An antibody Fv against a 4Fe-4S dicluster domain protein

An aspartate stands at the end of a short cysteine-proline-serine loop, offering a negative charge beside exposed backbone and proline rings. It belongs to the target, a 4Fe-4S dicluster domain-containing protein from the Bacteroidota/Chlorobiota group, and the sequence used may be just one domain. All structures and binding effects described here come from computation rather than experiment.

The target sequence is: MAVLITDDCISCQACEVECPNNAIYAAGDEWLLGGDSHPALNDDHTYIAFDKCTECVGFHDEPQCIPACPSDAIVPDPDRQESNDELLAKKAKLDEIGR

The starting antibody Fv is: VH: EVQLVESGGGLIQPGGSLRLSCVVSGFDINYKRMSWIRQAPGKGLEWVSVIQLDGSTDYADSVKGRFTISRDSSQNTLYLQMNSLRAEDTAVYYCARGYYLFLAWGQGTLVTVSS VL: DIQMTQSPSPLSASVGDRVTITCQASQDIGNKLNWYQQKPGKAPKLLIHDADKLYAGVPSRFSGSGSGTDFTFTISSLQPEDIATYYCQQDEGTTRTFGGGTKVEIK

Structure prediction before any mutation:
């Protein structure tokens, strides 16, 4: 199950350094994919660019951002379910086009 | 609205047992580290125990082996089982969300251990 | 365990005074220090996290500084509603420890 950052976030960015896909961005920052810039997905707290998140599949057994969050603001997103094969394909695409 | 409501405190003799409950609303306790923190009358704060995101548990040395933290996901409730109680366990016991920092607290429940 | 030593305790000051509370850790904790306010009969409230970061909604007269072993909490201009006990708390170790508290009173 994909993850999202809730408004329990204290904007400390501790989770950002743990993401192998560079999927985590500060509030209001545009996010990058394949050299293209995209509008910020949240202006109020740290956010995850879903298109860059593999749930750490291909790098770690479990998402690394969740335990790194001191306010436990990172939770499962039941609206965003991807199979292991889909996550590996996403990783392969990110390997090709950049993070 | 976030609420944490402790219950189960009372007067108990040394060597006795007591179970504290903390009913949580406004968030799912399965996705938060949850702690018990106590405060003896007129004294400072002492962290007691945490249940981690993965369900593993940690305890302060002063209570290790005597206290057990647990949760019931279906009731959104945190528990503290206190065994072999001692006079120095007398305190207000707070249920708190967190482990690194404590963002939400209940009102506390008083435990008095006295002959 | 990492021991936390607060001073002074207690502290008396006048409305409008600059209030300074110090906290010393028994070992280097980097910036892993938080400050709480507790009013009588109430649970504590977080004021400062990571030594110097103001928690959302906390008045700007509150501030923190320091790193390593020596930390300072400051109220720039004491208000009557700031009468409380203040605690530091470390989150570097495998346990969590609080300072002994500083009760702030109005002269």
């Amino acid at each position: 199950m994909a993850v999202l950052i809730t408004d329990d976030c204290i904007s400390c960015q501790a989770c950002e350094v743990e993401c192998p896909n560079n999927a985590i961005y500060a509030a209001g920052d545009e996010w990058l994919l394949g050299g293209d810039s995209h509008p910020a997905l949240n202006d109020d707290h740290t956010y995850i660019a879903f298109d860059k998140c593999t749930e750490c599949v291909g790098f770690h057994d479990e998402p690394q951002c969740i335990p790194a969050c001191p306010s436990d603001a990172i939770v499962p997103d039941p609206d965003r379910q991807e199979s292991n094969d889909e996550l590996l394909a996403k990783k392969a695409k990110l390997d090709e086009i950049g993070r | 609205e976030v609420q944490l409501v402790e219950s189960g405190g009372g007067l108990i003799q040394p060597g006795g047992s007591l179970r504290l409950s903390c009913v949580v609303s406004g968030f799912d306790i399965n996705y938060k580290r949850m702690s018990w923190i106590r405060q003896a009358p007129g004294k400072g704060l002492e962290w007691v125990s945490v249940i981690q995101l993965d369900g593993s548990t940690d305890y302060a040395d002063s209570v290790k082996g005597r206290f057990t933290i647990s949760r019931d996901s279906s009731q959104n409730t945190l528990y503290l089982q206190m065994n072999s109680l001692r006079a120095e366990d007398t305190a207000v016991y707070y249920c708190a969300r967190g482990y690194y920092l404590f963002l939400a607290w209940g009102q506390g429940t008083l435990v008095t251990v006295s002959s | 365990d990492i021991q936390m030593t607060q001073s002074p305790s207690p502290l008396s000051a006048s409305v409008g005074d600059r209030v300074t509370i110090t906290c010393q850790a028994s070992q280097d904790i980097g910036n892993k220090l938080n400050w709480y306010q507790q009013k009588p009969g109430k649970a504590p409230k977080l004021l400062i996290h990571d030594a110097d970061k103001l928690y959302a909604g906390v008045p700007s007269r509150f501030s923190g500084s320091g790193s390593g072993t020596d930390f300072t909490f400051t109220i720039s201009s004491l208000q009557p509603e700031d009468i409380a006990t203040y605690y530091c708390q470390q989150d570097e170790g495998t346990t969590r420890t609080f300072g002994g508290g500083t009760k702030v009173e109005i002269k």

Residues are numbered sequentially along each chain, not by an antibody convention. The aspartate is target D72, and the site also includes D8, I10, the helical I66 and P67, the loop residues C69, P70 and S71, and the strand residues V75 and P76. Each candidate is made from the best design so far, called the parent sequence, and compared with it.

The first candidate is heavy-chain L53N+L101I. L53, in CDR-H2, rests against target I66, while L101, in CDR-H3, grazes target I10 and P70. Its predicted binding is judged worse than that of the parent sequence, and no reliable bound arrangement emerges. A polar amide may be a poor partner for isoleucine, but either replacement could be responsible.

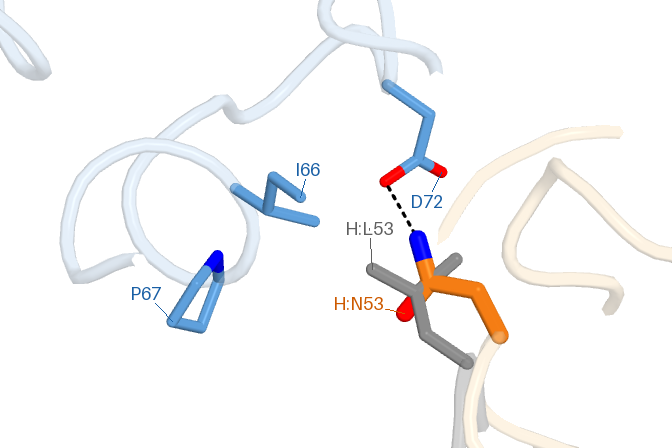
Heavy-chain L53N is shown near target I66, P67 and D72, with the old side chain gray, the new one orange and target residues blue. These views use one predicted model apiece and draw its polar contacts as dashes; the description keeps to bonds found in a majority of the models.

Heavy-chain R33S alters CDR-H1. The arginine lies against target D72, forms a salt bridge with it and hydrogen-bonds to the backbone of P67 and C69; its own backbone also bonds to D72. The replacement makes the antibody far less sticky in the prediction, and the complex cannot be placed with confidence. Serine presumably lacks both the reach and the charge to tie this loop to the antibody.

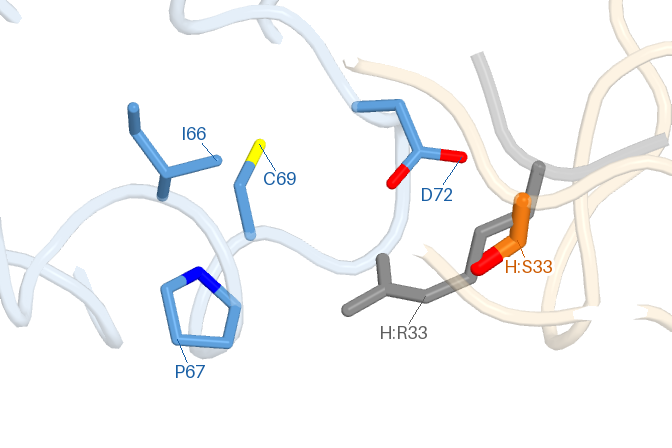
Heavy-chain R33S is shown with target I66, P67, C69 and D72.

Heavy-chain Y100R replaces a CDR-H3 ring that lies against target P70. The predicted result is, in short, far worse. No dependable pose is found. Aromatic rings pair well with proline, and a flexible, charged side chain probably offers a poor substitute for that nonpolar face.

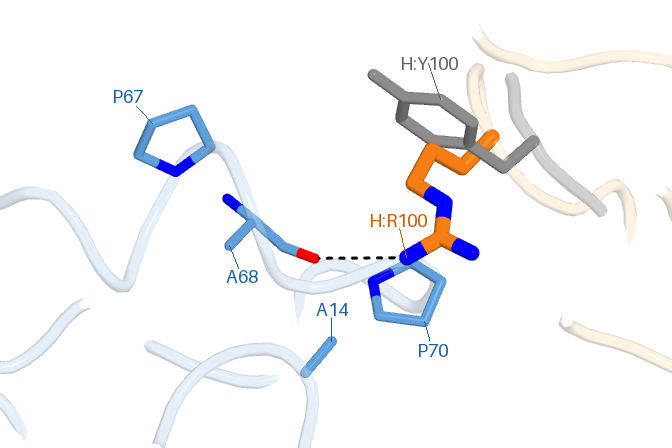
Heavy-chain Y100R is shown with target A14, P67, A68 and P70.

Light-chain D50E lengthens a CDR-L2 acid that just brushes target C12. It leaves predicted affinity about where it was. The glutamate grazes I10 as well as C12, apparently too lightly to matter, and the parent sequence stands.

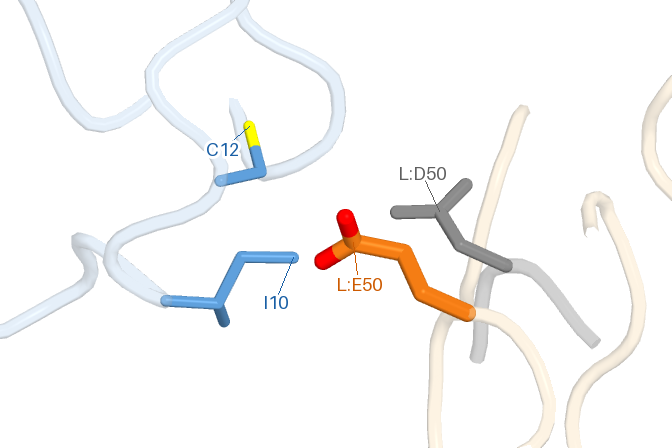
Light-chain D50E is shown with target I10 and C12.

The next candidate is heavy-chain Y31W + light-chain H49L. Y31, in CDR-H1, sits against target P76, and the framework residue H49 against target I10. The modelled hold is neither appreciably tighter nor looser. Tryptophan spans I66 and P76, and leucine keeps the I10 contact, but light-chain Y55 loses its packing there. A gain and a loss may cancel, and neither replacement is kept.

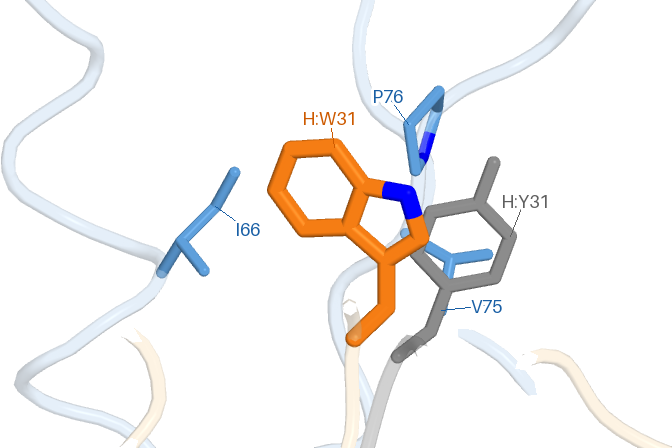
Heavy-chain Y31W is shown with target I66, V75 and P76.

Heavy-chain Y31W + light-chain T95I again replaces the tyrosine on target P76, now together with a CDR-L3 threonine that has no steady target contact. Computed binding is judged better, and this becomes the parent sequence. W31 again covers I66 and P76, I95 stays clear of the target, and light-chain Y55 again loses its packing against I10. The larger ring bridging two nonpolar residues is a plausible cause, although its share cannot be separated from that of T95I.

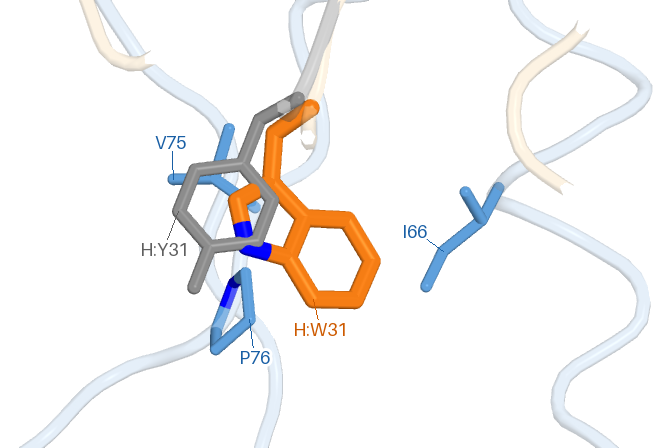
Heavy-chain Y31W is shown beside target I66, V75 and P76.

Heavy-chain R97V+Y100T+L101I remodels CDR-H3, where R97 forms a salt bridge with target D8, Y100 covers P70, and L101 lightly meets I10 and P70. The antibody is predicted to be far less sticky, with no trustworthy pose. Removing a charge pair and an aromatic face together probably strips the loop of its grip, but the blame cannot be divided.

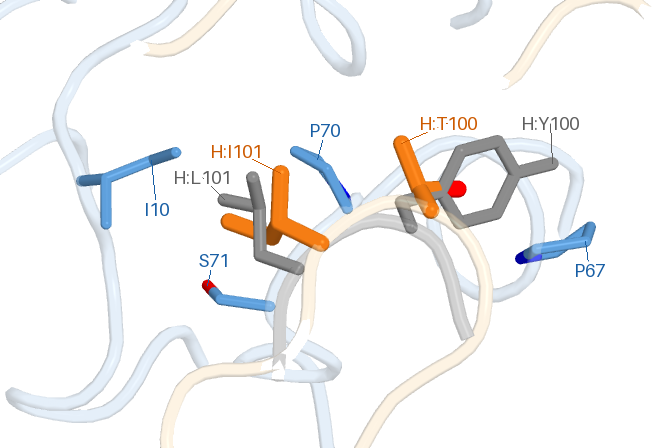
Heavy-chain L101I and Y100T are shown with target I10, P67, P70 and S71.

Heavy-chain R33F+L101R removes the arginine bonded to target P67, C69 and D72, along with the leucine grazing I10 and P70. The computed verdict is far worse, and the binding geometry is left unresolved. Phenylalanine has bulk but cannot donate side-chain hydrogen bonds or pair with a carboxylate. The new arginine at 101 evidently does not compensate and may do harm of its own.

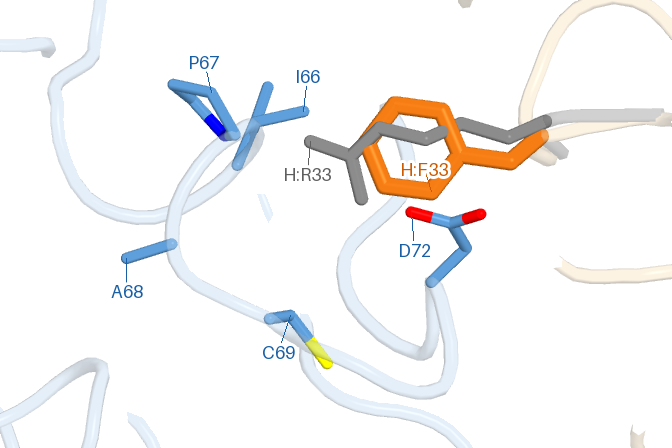
Heavy-chain R33F, with the variant laid onto the earlier design's pose, is shown with target I66, P67, A68, C69 and D72.

Heavy-chain W31Y+Y100L changes the rings that cover target I66 and P76, and target P70, respectively. Expected affinity is essentially unchanged, so the parent sequence stays. Y31 only skims D72, while L100 meets A68 and P70. Heavy-chain L53 shifts from I66 to D72, where heavy-chain K32 loses its packing; heavy-chain L101 gains P70, and light-chain H49 gains C12. The interface seems to resettle, with leucine an adequate cover for the proline in this setting.

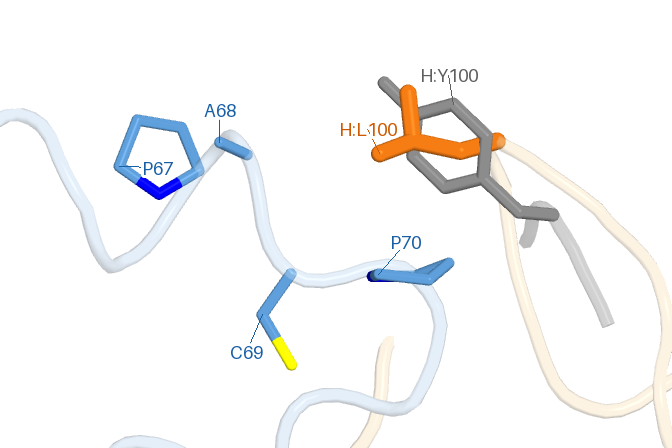
Heavy-chain Y100L is shown with target P67, A68, C69 and P70.

Heavy-chain Y100F removes only the hydroxyl from the ring on target P70. The predicted hold is about as tight as before. Phenylalanine keeps the contact, suggesting that the nonpolar surface does the work and the hydroxyl is dispensable. Tyrosine remains in the parent sequence.

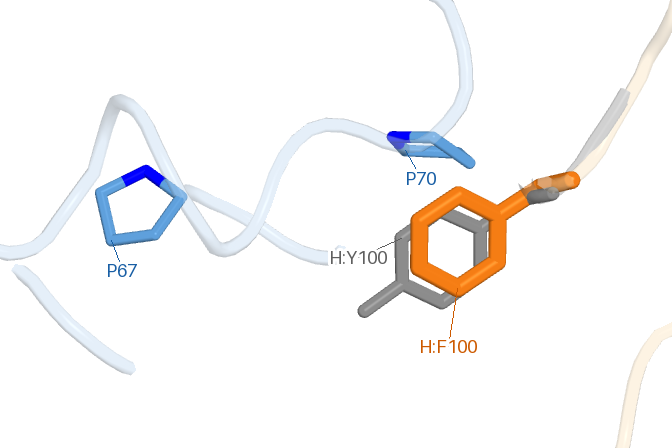
Heavy-chain Y100F is shown with target P67 and P70.

Light-chain G93S changes a CDR-L3 glycine that has no lasting contact with the target. Modelled binding is judged better, and the replacement is carried forward. Serine makes no steady contact either, so the interface does not explain the gain. Reduced loop flexibility is one possibility.

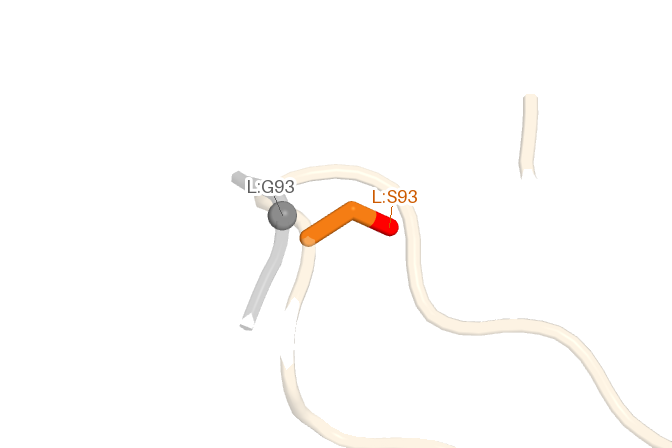
Light-chain G93S is shown, with no target residue close enough to be drawn.

Heavy-chain W31M + light-chain H49W replaces the tryptophan on target I66 and P76 and the histidine on target I10. The pair makes the antibody less sticky in the model. M31 meets V75 instead, W49 touches I10 and C12, and heavy-chain L53 gains D72. Heavy-chain R97, however, loses its packing against D8 and its hydrogen bond to the S71 backbone. Either the lost ring or the added light-chain bulk may unsettle the fit.

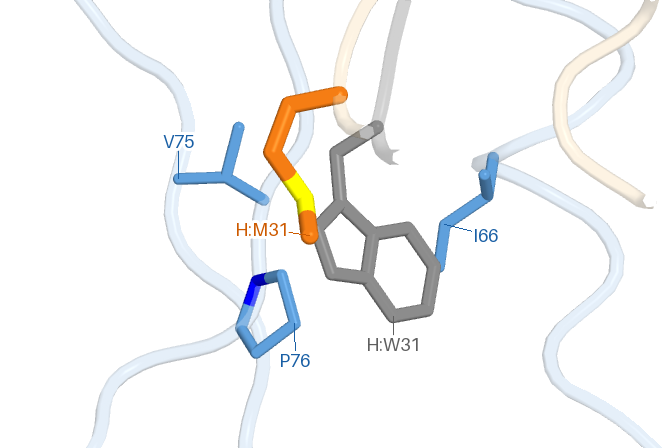
Heavy-chain W31M is shown with target I66, V75 and P76.

Heavy-chain W31Y+D58Y + light-chain K32L combines a smaller ring at the target I66 and P76 patch with changes to CDR-H2 and CDR-L1 residues that do not steadily touch the target. In a word, the prediction is worse. Y31 keeps P76 but not I66, and the other new residues remain out of contact. The narrower coverage is a likely contributor, though it is not tested alone.

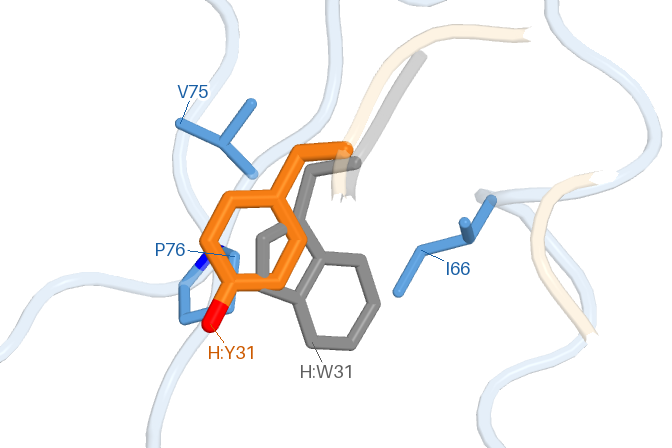
Heavy-chain W31Y is shown with target I66, V75 and P76.

Heavy-chain W31Y+L53I + light-chain Y55H alters the tryptophan on target I66 and P76, the leucine on I66, and a CDR-L2 tyrosine that brushes I10. The combination weakens predicted affinity. Y31 again reaches only P76, I53 keeps I66, and H55 has no steady contact. Thinner nonpolar coverage may account for the decline, although the earlier neutral candidate containing W31Y shows that context matters.

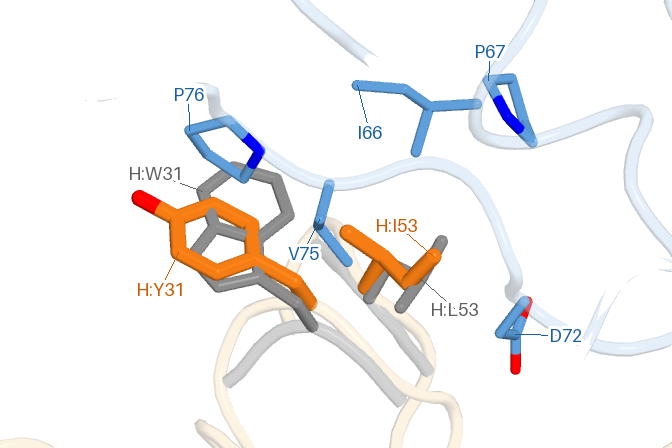
Heavy-chain W31Y and L53I are shown with target I66, P67, D72, V75 and P76.

Heavy-chain Q52E+D58Y + light-chain D91H changes two CDR-H2 residues and one in CDR-L3, none in steady contact with the target. The computed hold is tighter, and all three enter the parent sequence. The new side chains also stay off the target, but heavy-chain L101 now settles against S71. An indirect adjustment of the loops is conceivable. No single replacement can take the credit, and D58Y has also appeared in a candidate that fared worse.

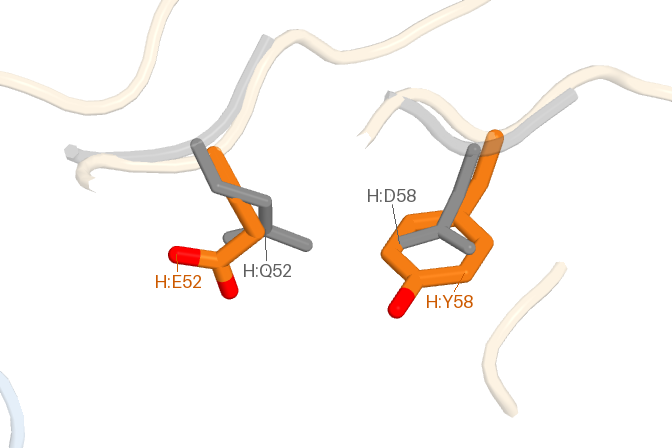
Heavy-chain Q52E and D58Y are shown, with no target residue close enough to be drawn.

Heavy-chain R33I+Y100N replaces both the arginine that engages target P67, C69 and D72 and the tyrosine on P70. Predicted binding is judged far worse, and no convincing complex forms in the model. The pair puts a nonpolar group at a charged site and a polar group at a nonpolar one, and either mismatch might suffice.

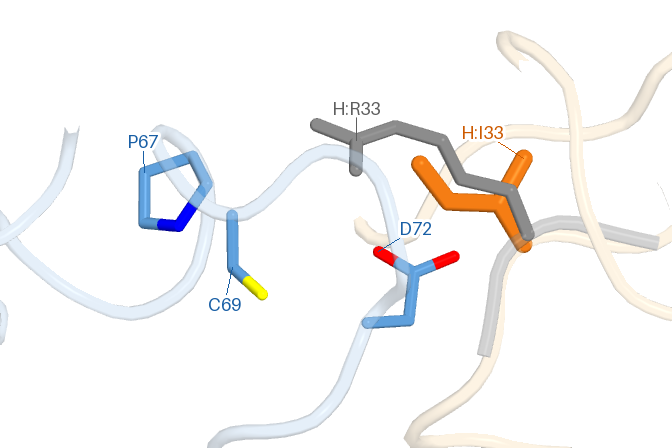
Heavy-chain R33I, with the variant laid onto the earlier design's pose, is shown with target P67, C69 and D72.

Heavy-chain L53K replaces a leucine that now lies against target I66 and P67. It renders the antibody far less sticky in the prediction. Yet the lysine still touches I66, hydrogen-bonds to its backbone and forms a salt bridge with D72, while heavy-chain L101 gains P70. These contacts alone do not explain the loss. The P67 packing is gone, and stripping water from a charge near heavy-chain R33, which already pairs with D72, may cost more than the new bonds return.

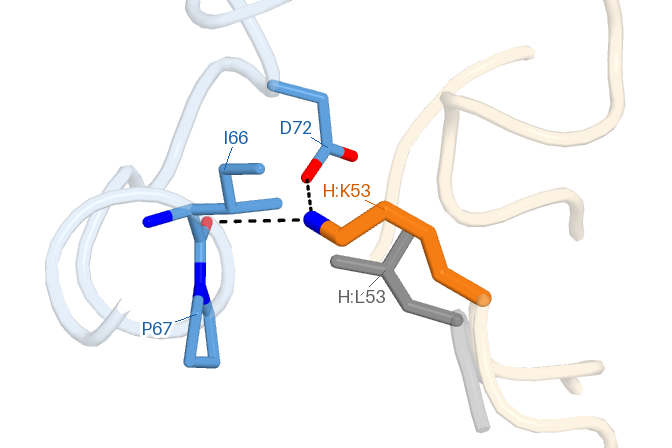
Heavy-chain L53K is shown with target I66, P67 and D72.

Heavy-chain L101I, this time alone, changes the leucine resting against target I10 and S71. The computed outcome is worse. Isoleucine keeps I10 but loses S71, as does neighboring heavy-chain L103. Since the two side chains are isomers, shape is the likely cause: branching next to the backbone seems to suit this position less well.

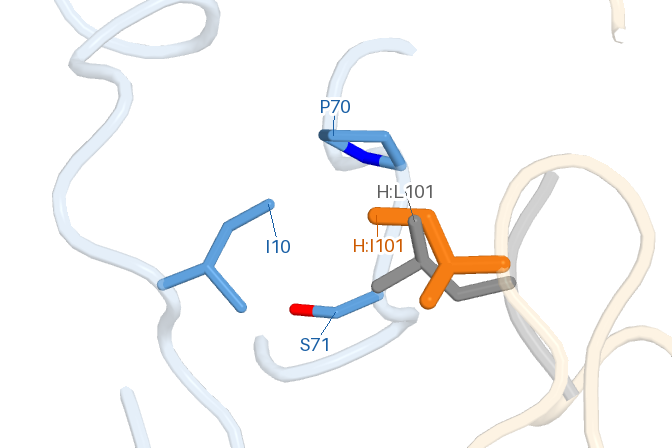
Heavy-chain L101I is shown with target I10, P70 and S71.

The best design overall carries heavy-chain Y31W+Q52E+D58Y and light-chain D91H+G93S+T95I. It is predicted to bind far better than the starting antibody, with moderate confidence in the modelled interface.

Its sequence is: VH: EVQLVESGGGLIQPGGSLRLSCVVSGFDINWKRMSWIRQAPGKGLEWVSVIELDGSTYYADSVKGRFTISRDSSQNTLYLQMNSLRAEDTAVYYCARGYYLFLAWGQGTLVTVSS VL: DIQMTQSPSPLSASVGDRVTITCQASQDIGNKLNWYQQKPGKAPKLLIHDADKLYAGVPSRFSGSGSGTDFTFTISSLQPEDIATYYCQQHESTIRTFGGGTKVEIK

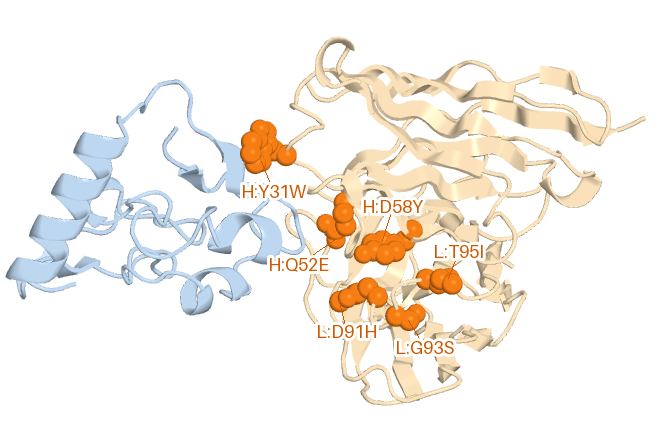
The whole final complex is shown with the target pale blue, the binder pale orange and side chains that differ from the start as orange spheres.

The predictions favor a binder that meets the target's acids with arginine and covers the surrounding nonpolar surface. Heavy-chain R33 pairs with target D72 and bonds to the P67 and C69 backbone, and every candidate lacking it fares far worse. Heavy-chain K32 also engages D72, though it is never varied. Heavy-chain R97 links target D8 and the S71 backbone, but its importance is tested only in combination.

Around these charges, the favored heavy-chain residues are a broad tryptophan at 31 across target I66 and P76, leucine at 53 on I66 and P67, tyrosine or phenylalanine at 100 on P70 (with leucine tolerated in one combination), and leucine at 101 on I10 and S71. Heavy-chain L103 adds contact with S71, and light-chain H49 and Y55 border I10. Replacements outside the contact surface, such as light-chain G93S, can help for reasons that remain unclear. The predictions argue against removing the arginines, putting polar or charged side chains at heavy-chain 53 or 100 even when a new salt bridge results, and treating isoleucine as interchangeable with leucine at heavy-chain 101.